# Substitutions in an antibody Fv against a VapC family toxin

The target was a bacterial VapC family toxin from a type II toxin-antitoxin system.

Target sequence: MIIDTSAIVAIVKGEPDAEALLVTMRDAESLRMPTPNALELSIVLGPGRLDRLMDLLQQLGIRLIDFTHQHLLVAQHAHATYGRGSGSKAKLDFGDCMVYALAKVLDEPLLFKGDDFAHTDITPAR

Starting Fv, numbered sequentially along each chain: VH: QVQLVQSGAEMKKPGSSVKVSCKASGGKFSLSTIDWVRQAPGQGLEWMGGILPIYGKIKYAEKFQGRLTITADRATNTAYMELSSLRFEDTAIYYCARDDILDLDVPVIYYWGQGTLVTVSS VL: DIVMTQSPLSLPVTPGEPASISCRSNQSLLDSAGSHRLNWYLQRPGQSPQVLIYFARNRSPGVPDRFSGSGSGTDFTLKISRVEAEDVGVYYCMQSLQLPYTFGPGTKVDIK

Modelled complex:
Amino acid sequence: MIIDTSAIVAIVKGEPDAEALLVTMRDAESLRMPTPNALELSIVLGPGRLDRLMDLLQQLGIRLIDFTHQHLLVAQHAHATYGRGSGSKAKLDFGDCMVYALAKVLDEPLLFKGDDFAHTDITPAR
Amino acid sequence: QVQLVQSGAEMKKPGSSVKVSCKASGGKFSLSTIDWVRQAPGQGLEWMGGILPIYGKIKYAEKFQGRLTITADRATNTAYMELSSLRFEDTAIYYCARDDILDLDVPVIYYWGQGTLVTVSS
Amino acid sequence: DIVMTQSPLSLPVTPGEPASISCRSNQSLLDSAGSHRLNWYLQRPGQSPQVLIYFARNRSPGVPDRFSGSGSGTDFTLKISRVEAEDVGVYYCMQSLQLPYTFGPGTKVDIK
């Protein structure tokens, strides 16, 4: 299962479905996130929280996966197809294209919050 | 405001069992770790084990494996430890402690109960 | 198990003076994310422990600026820049790198 930044932000902020997201993660065989999306998390959650954030990811069992040239090529194509200015309803941003790429390369479902991936060919984890 | 309230002191005989409760208020109980730490009279602190209730993930220090059972009841926001086959050296204050793993602004193992004295004597 | 040691085990102090407590582990406490998994607790007489410093150098909420943590790898230090009467108690270091979590033996800080 590939974990988008939006799922972790929803969990940390205690949004109404935080427990359901955690149950979905508990039942998965593996939890993976691309390294750039872990950086995005640290930026969104703000400085001074990095040690606790990395501890949280470790306690949840989220494995960080290096973002490769293969992932780049998939992400560039995803942005052309689903990105802002493509005409797609998905309107994937910078971070979305990178997590999309890992999910496609590994052929794994994506755990996310919101509508960004709903209009893509990504298999939702929930 | 997070508070941990433990059950009262216990007098036990060798070979018996003790069950200590730890009721959490405030915060999200199911989304935190509950750890058990003991302190023998005049001694330091010893981590025994912990549970993450939402994941059902339970860890025991190897020393207590087979004697210690940690459980949680999410309906009542209460964690339990049960220590069986009690010995004189199990006489200690038993603390529950909580790590709100989702609260990035607080330390690991930040909230502590008041402690429960368990005395093992003939 | 990671073995934690502390020095000194007893530290008589004079209010207004600095104090320093050393903690050492038998293996590095640096995790794969670059955090030092070393925490400092104070247990005042008759009270539950409270965390002062987490991950070697981060002050817990509400802890005064006179407390600071430093160190890396296997060697860590807690400093009190100006000791106050309320700082009396037993100070424990604790590693949270691997299970079982382990505490140092404690340093008893007392007024001379």

All structures and changes in binding described here were predicted by a computational model, not observed experimentally.

## CDR-H3 and the neighbouring loops

The first mutant carried heavy-chain P107L, replacing a CDR-H3 proline that grazed target R52. Predicted binding was unchanged, and the starting design was retained. The leucine only brushed target G48, R49 and R52, suggesting that it lay too far out to bury much surface.

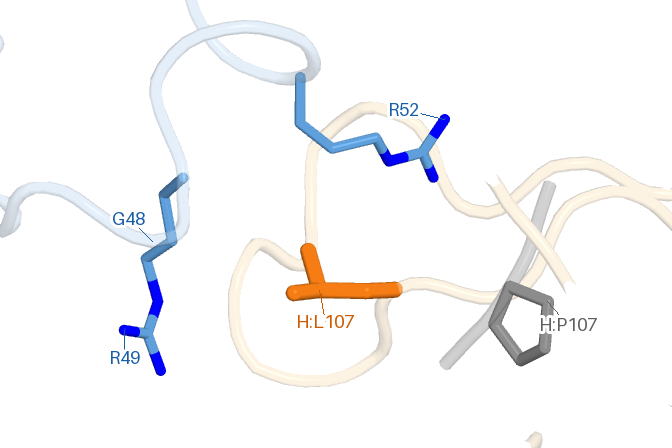
Heavy-chain P107L near target G48, R49 and R52, with the old side chain gray, the new one orange and target residues blue. Throughout, dashed lines are the polar contacts of just the one model drawn; the discussion ignores those that don't recur across predictions.

Heavy-chain I54H/I101Q was combined with light-chain F55K. I54 had rested against target E19 and V23, I101 against target L56 and Q59, and F55 against target D51 and R52. The mutant was predicted to bind far worse than the starting design and was discarded. No reliable pose emerged. Making these nonpolar side chains polar may have cost too much packing, but their effects could not be separated.

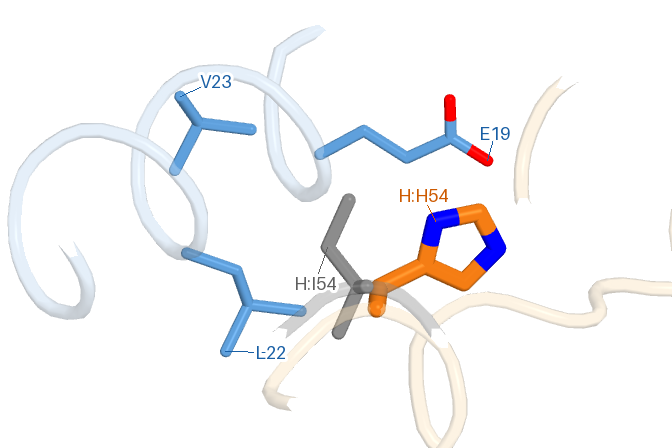
Heavy-chain I54H with target E19, L22 and V23.

Light-chain G34R changed a CDR-L1 glycine that had no stable contact with the target. By the model, binding was about as likely as before, and the glycine stayed. The arginine found no lasting partner either.

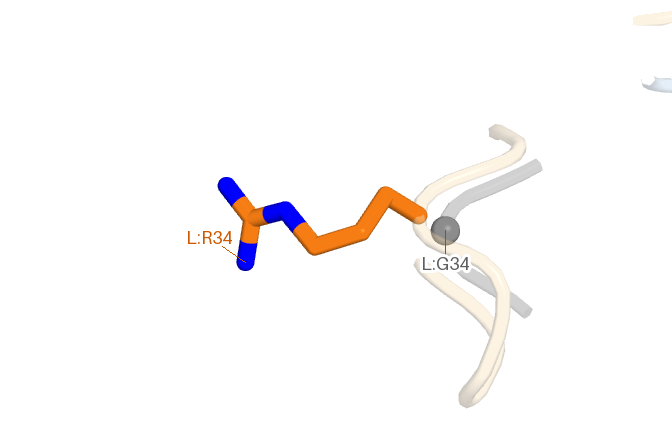
Light-chain G34R, with no target residue near enough to be drawn.

Heavy-chain K28N/L102V was paired with light-chain H36Y. K28 had skimmed target G14, L102 had lain against target I11 and L56, and H36 had made no consistent contact. Predicted binding was essentially unchanged, so none was adopted. N28 hydrogen-bonded to target E19, the shorter V102 only grazed target I11, V12 and G14, and Y36 stayed uninvolved. The new bond may have offset the looser packing.

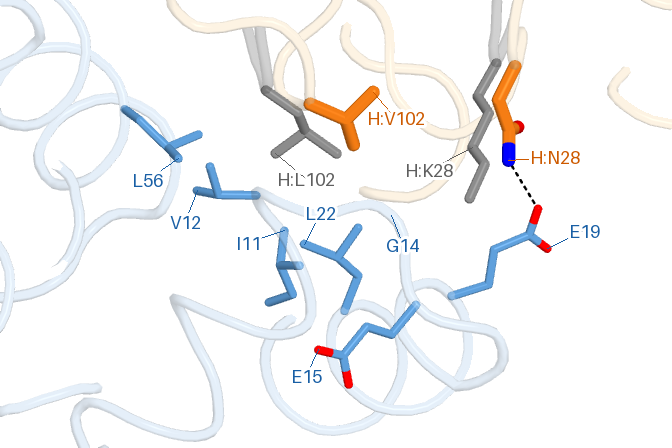
Heavy-chain K28N/L102V with target I11, V12, G14, E19 and L56.

Heavy-chain I101Y/L104Q/V106W altered the middle of CDR-H3. I101 had touched target L56 and Q59, L104 had nestled among target V12, R49, R52, L53 and L56, and V106 had formed a backbone hydrogen bond with target R52. The mutant was predicted to bind about as well as the starting design, which was kept. Y101 added packing against R52, Q104 confined itself to packing and a backbone hydrogen bond with R49, and W106 had no stable contact. The tyrosine may have compensated for losses elsewhere.

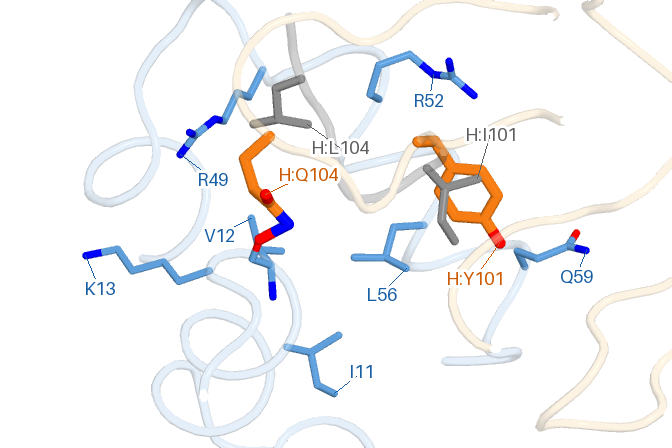
Heavy-chain I101Y/L104Q with target V12, R49, R52, L56 and Q59.

Heavy-chain V106L was tested alone, at the valine whose backbone bonded to target R52. It was predicted to bind better and became the best design so far. Leucine made the same bond, so its contacts did not explain the gain. An effect on loop shape was one possibility.

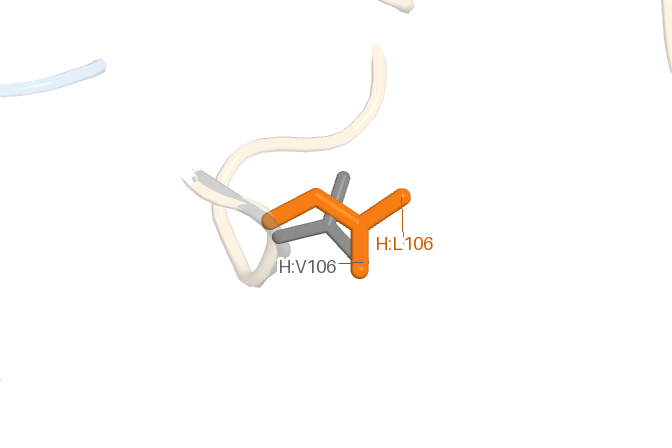
Heavy-chain V106L, with no target residue within drawing range.

On that background, heavy-chain L104I replaced a leucine now seated among target L45, R49, R52 and L53. Predicted binding was reduced, and the leucine was retained. Isoleucine reached target V12 and L56 but lost L53. Farther away, the light chain gained contacts, while heavy-chain Y55 lost target L22 and M25 and heavy-chain S30 lost its hydrogen bond to target E19. Branching next to the backbone may have shifted how the Fv sat.

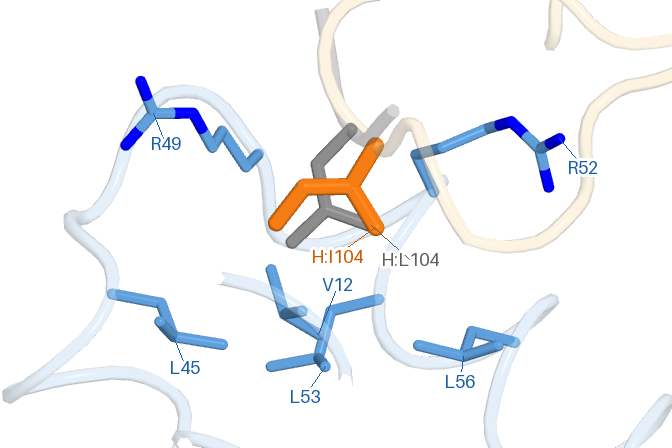
Heavy-chain L104I with target V12, L45, R49, R52, L53 and L56.

## Heavy-chain position 55 in CDR-H2

Heavy-chain Y55D/I101Q was joined to light-chain A33M. Y55 had covered target L22, M25, R26 and L60, I101 had met target L56 and Q59, and A33 had touched target M54. The mutant was far less likely to bind, by the model, and was dropped. Its position on the target was uncertain. A carboxylate would plausibly suit the largely nonpolar patch under Y55 poorly, although the other substitutions may have contributed.

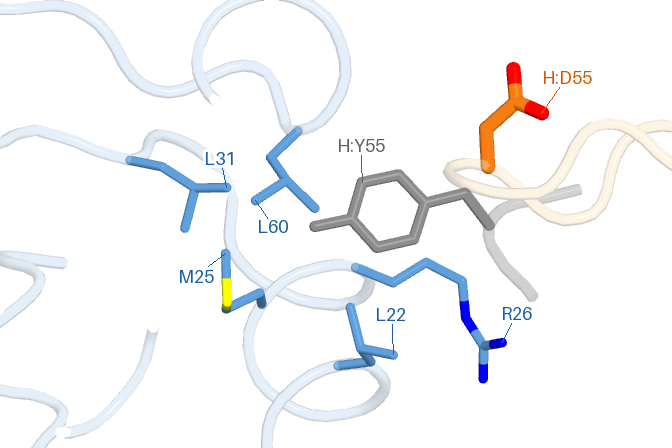
Heavy-chain Y55D with target L22, M25, R26 and L60.

Another mutant combined heavy-chain Y55S/L102R with light-chain F55W. These replaced the tyrosine on that same patch, the leucine against target I11 and L56, and the phenylalanine beside target D51 and R52. Predicted binding was greatly reduced, and the mutant was set aside. The model could not place it reliably. Serine may have left the patch uncovered, and arginine may have brought charge into hydrophobic surroundings.

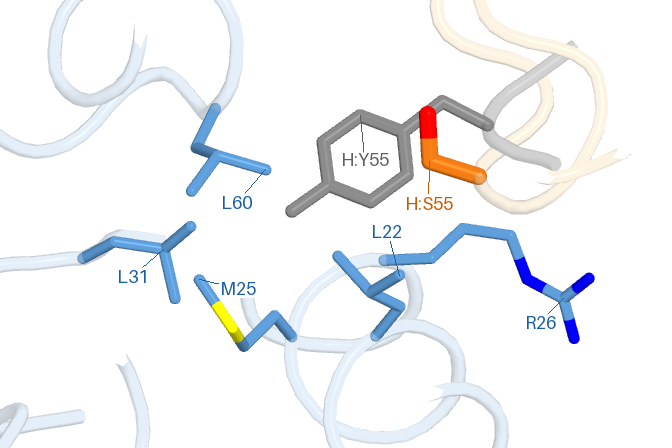
Heavy-chain Y55S with target L22, M25, R26 and L60.

Heavy-chain T33N/Y55D/L104F changed a threonine at the edge of target Q59, the same tyrosine, and the leucine among target L45, R49, R52 and L53. It was predicted to bind much worse than the V106L design, which remained the best so far. No dependable pose was obtained. Loss of the tyrosine ring was again a plausible cause, as was crowding by F104.

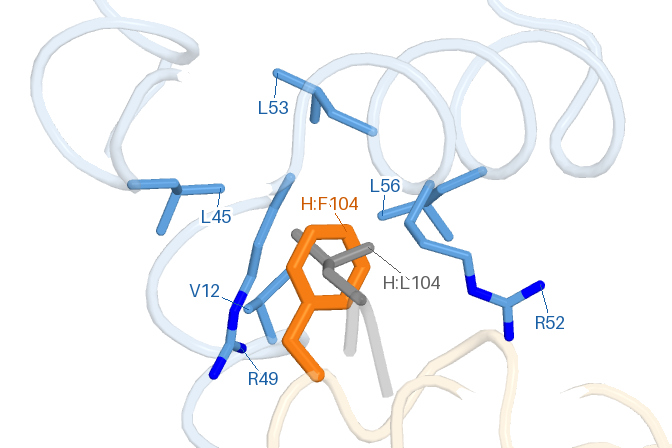
Heavy-chain L104F with target V12, L45, R49, R52, L53 and L56.

## CDR-H3 and CDR-L1

Heavy-chain L104I/V108P was combined with light-chain S35R. L104 had occupied the site just described, V108 had leaned on target R52, and S35 had hydrogen-bonded to target D51. Predicted binding was reduced, and the mutant was not kept. I104 again lost target L53, P108 only brushed R52, and R35 touched D51 without a hydrogen bond or salt bridge. L104I had been unfavorable alone and may have accounted for the result.

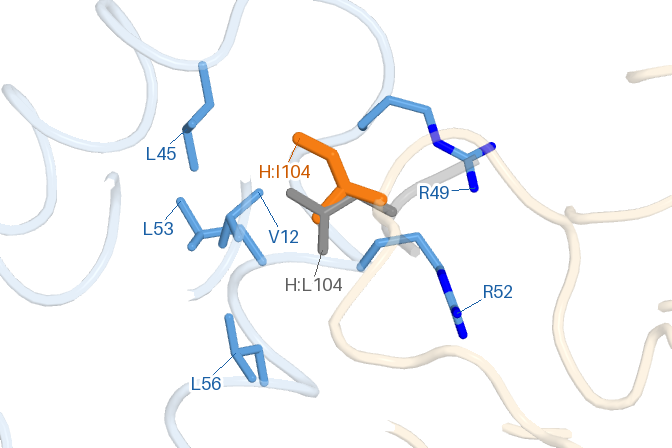
Heavy-chain L104I with target V12, L45, R49, R52, L53 and L56.

Heavy-chain V108G was accompanied by light-chain D31K/S32Y. The valine had lain against target R52, whereas neither light-chain residue had engaged the target consistently. The mutant was predicted to bind better and became the best design so far. K31 formed a salt bridge with target D55 and a hydrogen bond with target Q58, and Y32 lay against target M54 and hydrogen-bonded to D55. G108 kept only marginal contact with R52. Charge complementarity and a broader CDR-L1 footprint probably helped, though no substitution was isolated.

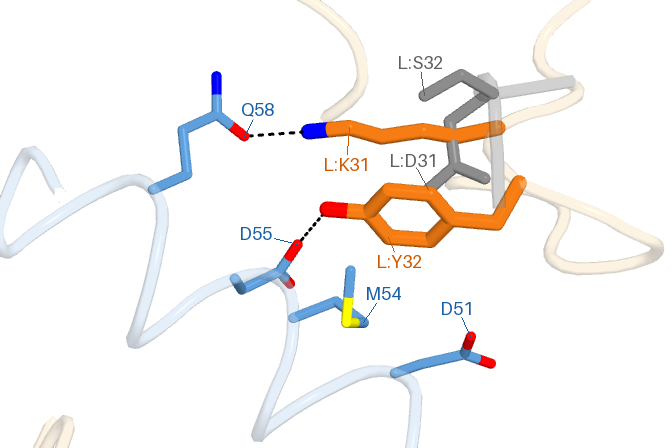
Light-chain D31K/S32Y with target D51, M54, D55 and Q58.

Heavy-chain D99Q/I101S was then tested with light-chain Y32R. D99 had formed a salt bridge with target R52, I101 had touched target L56 and Q59, and Y32 had engaged target M54 and D55. By the model, this mutant was less likely to bind, and it was discarded. Q99 had no lasting contact, S101 traded packing for a hydrogen bond to Q59, and R32 merely skimmed target D51. The lost charge pair and nonpolar contacts probably outweighed the new bond.

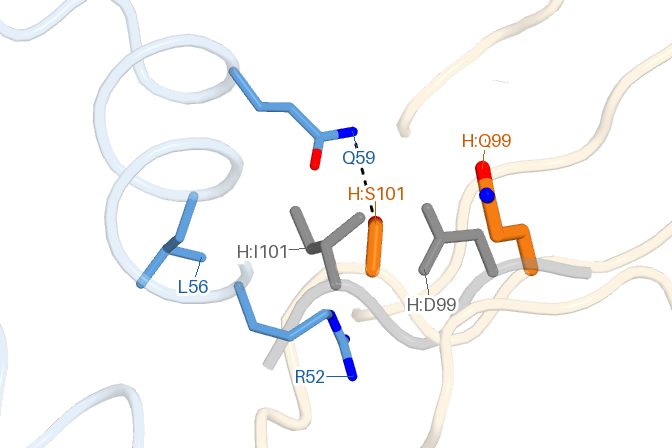
Heavy-chain D99Q/I101S with target R52, L56 and Q59.

## CDR-H1, CDR-H2 and adjoining contacts

Heavy-chain Y55F/L102V was combined with light-chain G34R. Y55 had rested on target R26 and L60 and hydrogen-bonded to the L60 backbone, L102 had touched target I11 and L56, and G34 had lacked a stable partner. Predicted binding was improved, making this the best design so far. F55 kept the packing without that bond, suggesting that the hydroxyl was dispensable. V102 and R34 touched the target only lightly, and light-chain Y32 gained a hydrogen bond to target Q58. These contacts did not clearly explain the gain.

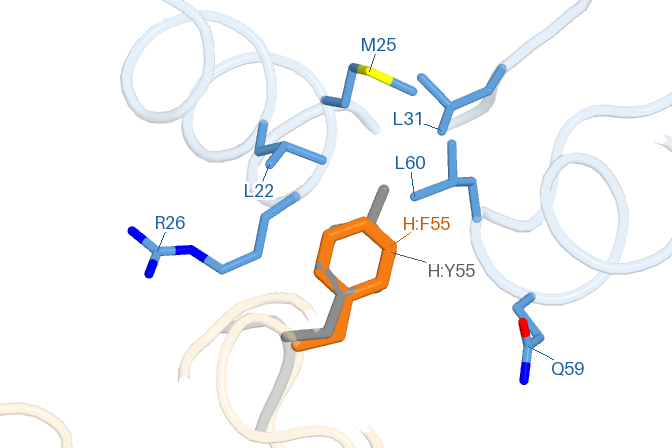
Heavy-chain Y55F with target L22, M25, R26, Q59 and L60.

Heavy-chain L31G/T33I/I109L replaced a leucine against target L22, a threonine grazing target Q59, and an isoleucine with no regular target contact. The mutant was predicted to bind better and replaced the best design so far. I33 made fuller contact with Q59, whereas G31 and L109 had no stable contacts. Heavy-chain S30 hydrogen-bonded to target E19, and heavy-chain V102 settled against target I11. CDR-H1 may have seated more closely, but no single substitution could be credited.

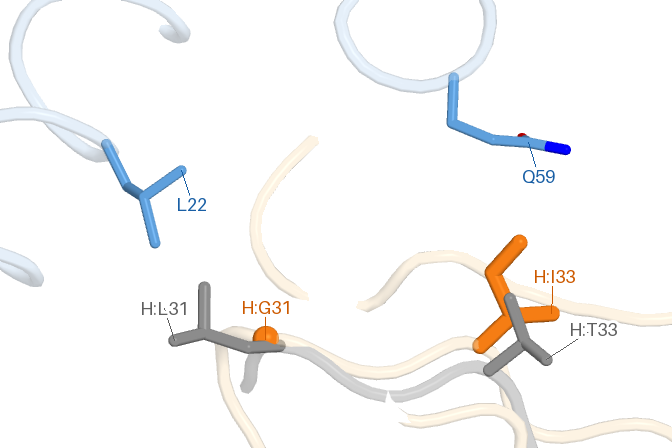
Heavy-chain L31G/T33I with target L22 and Q59.

Heavy-chain F55D, made alone, replaced the ring that now spanned target M25, R26 and L60. Predicted binding was reduced, and the phenylalanine stayed. Aspartate touched only R26 and formed no salt bridge with it. As the earlier aspartate and serine mutants had suggested, this site appeared to favor nonpolar coverage despite the nearby arginine.

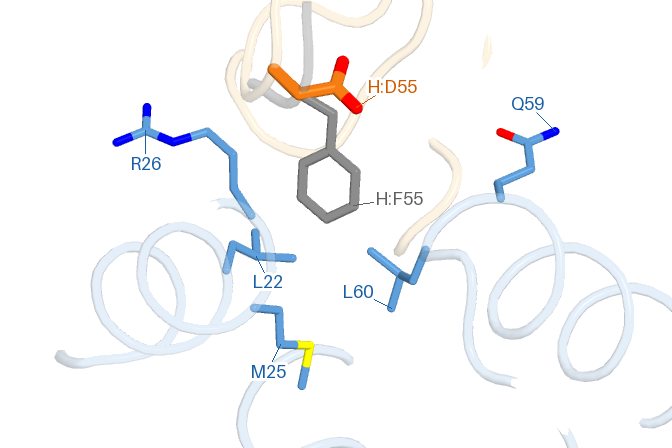
Heavy-chain F55D with target L22, M25, R26, Q59 and L60.

Heavy-chain I54L/L104Y was paired with light-chain R37Y. I54 had touched target L22, L104 had sat among target V12, R49, R52, L53 and L56, and R37 had formed a salt bridge with target D55. The mutant was predicted to bind far worse and was rejected. L54 added target V23, and Y104 gained target L45 and a backbone hydrogen bond to R49 but lost L56. Y37 only brushed D55. The missing salt bridge or the bulk of Y104 may have been responsible.

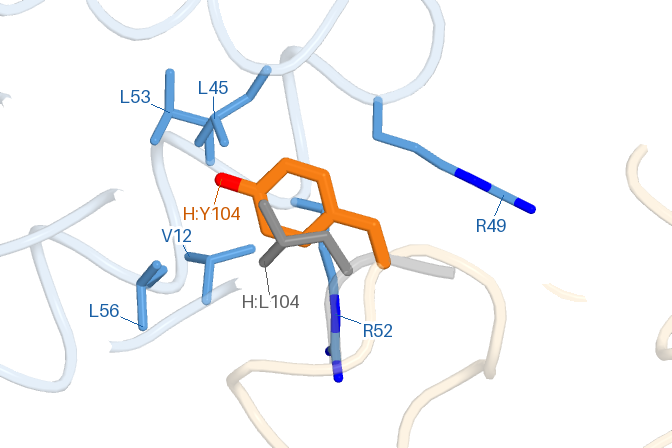
Heavy-chain L104Y with target V12, L45, R49, R52, L53 and L56.

## The resulting design and the target's preferences

The best design overall carried heavy-chain L31G/T33I/Y55F/L102V/V106L/V108G/I109L and light-chain D31K/S32Y/G34R. It was predicted to bind far better than the starting design, and its interface was modelled with confidence.

Final Fv: VH: QVQLVQSGAEMKKPGSSVKVSCKASGGKFSGSIIDWVRQAPGQGLEWMGGILPIFGKIKYAEKFQGRLTITADRATNTAYMELSSLRFEDTAIYYCARDDIVDLDLPGLYYWGQGTLVTVSS VL: DIVMTQSPLSLPVTPGEPASISCRSNQSLLKYARSHRLNWYLQRPGQSPQVLIYFARNRSPGVPDRFSGSGSGTDFTLKISRVEAEDVGVYYCMQSLQLPYTFGPGTKVDIK

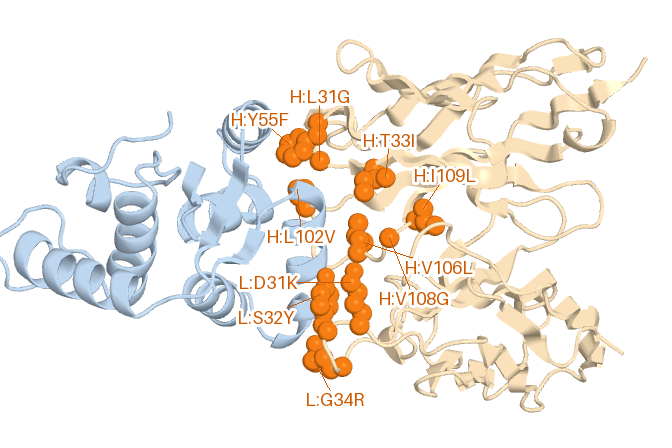
The whole final complex, with the target pale blue, the Fv pale orange and side chains that differ from the start shown as orange spheres.

The predictions favored nonpolar side chains over the target's helical surface. Heavy-chain L104 filled the site formed by target V12, R49, R52, L53 and L56, flanked by heavy-chain I101 on L56 and V102 on target I11. An aromatic ring at heavy-chain position 55 covered target M25, R26 and L60, while heavy-chain I54 and I33 met target L22 and Q59, respectively. Leucine was preferred to valine at heavy-chain position 106, for reasons the contacts did not reveal.

Around this core, the model favored complementary charges and hydrogen bonds. Heavy-chain D99 and D105 paired with target R52 and R49, and the backbones of heavy-chain D100 and L106 also held R52. Heavy-chain S30 and R74 engaged target E19. Light-chain R37 paired with target D55, light-chain S35 bonded to target D51, and light-chain K31 and Y32 bonded to target Q58. The light-chain rings of Y32 and F55 lay against target M54 and against D51 and R52, respectively.

The clearest substitutions to avoid, by the model, were aspartate at heavy-chain position 55 and isoleucine at heavy-chain position 104, each unfavorable alone. Evidence from combined mutants was less certain, but argued against serine at heavy-chain 55, aromatic residues at heavy-chain 104, glutamine or serine at heavy-chain 101, and removal of the salt bridges to target R52 and D55.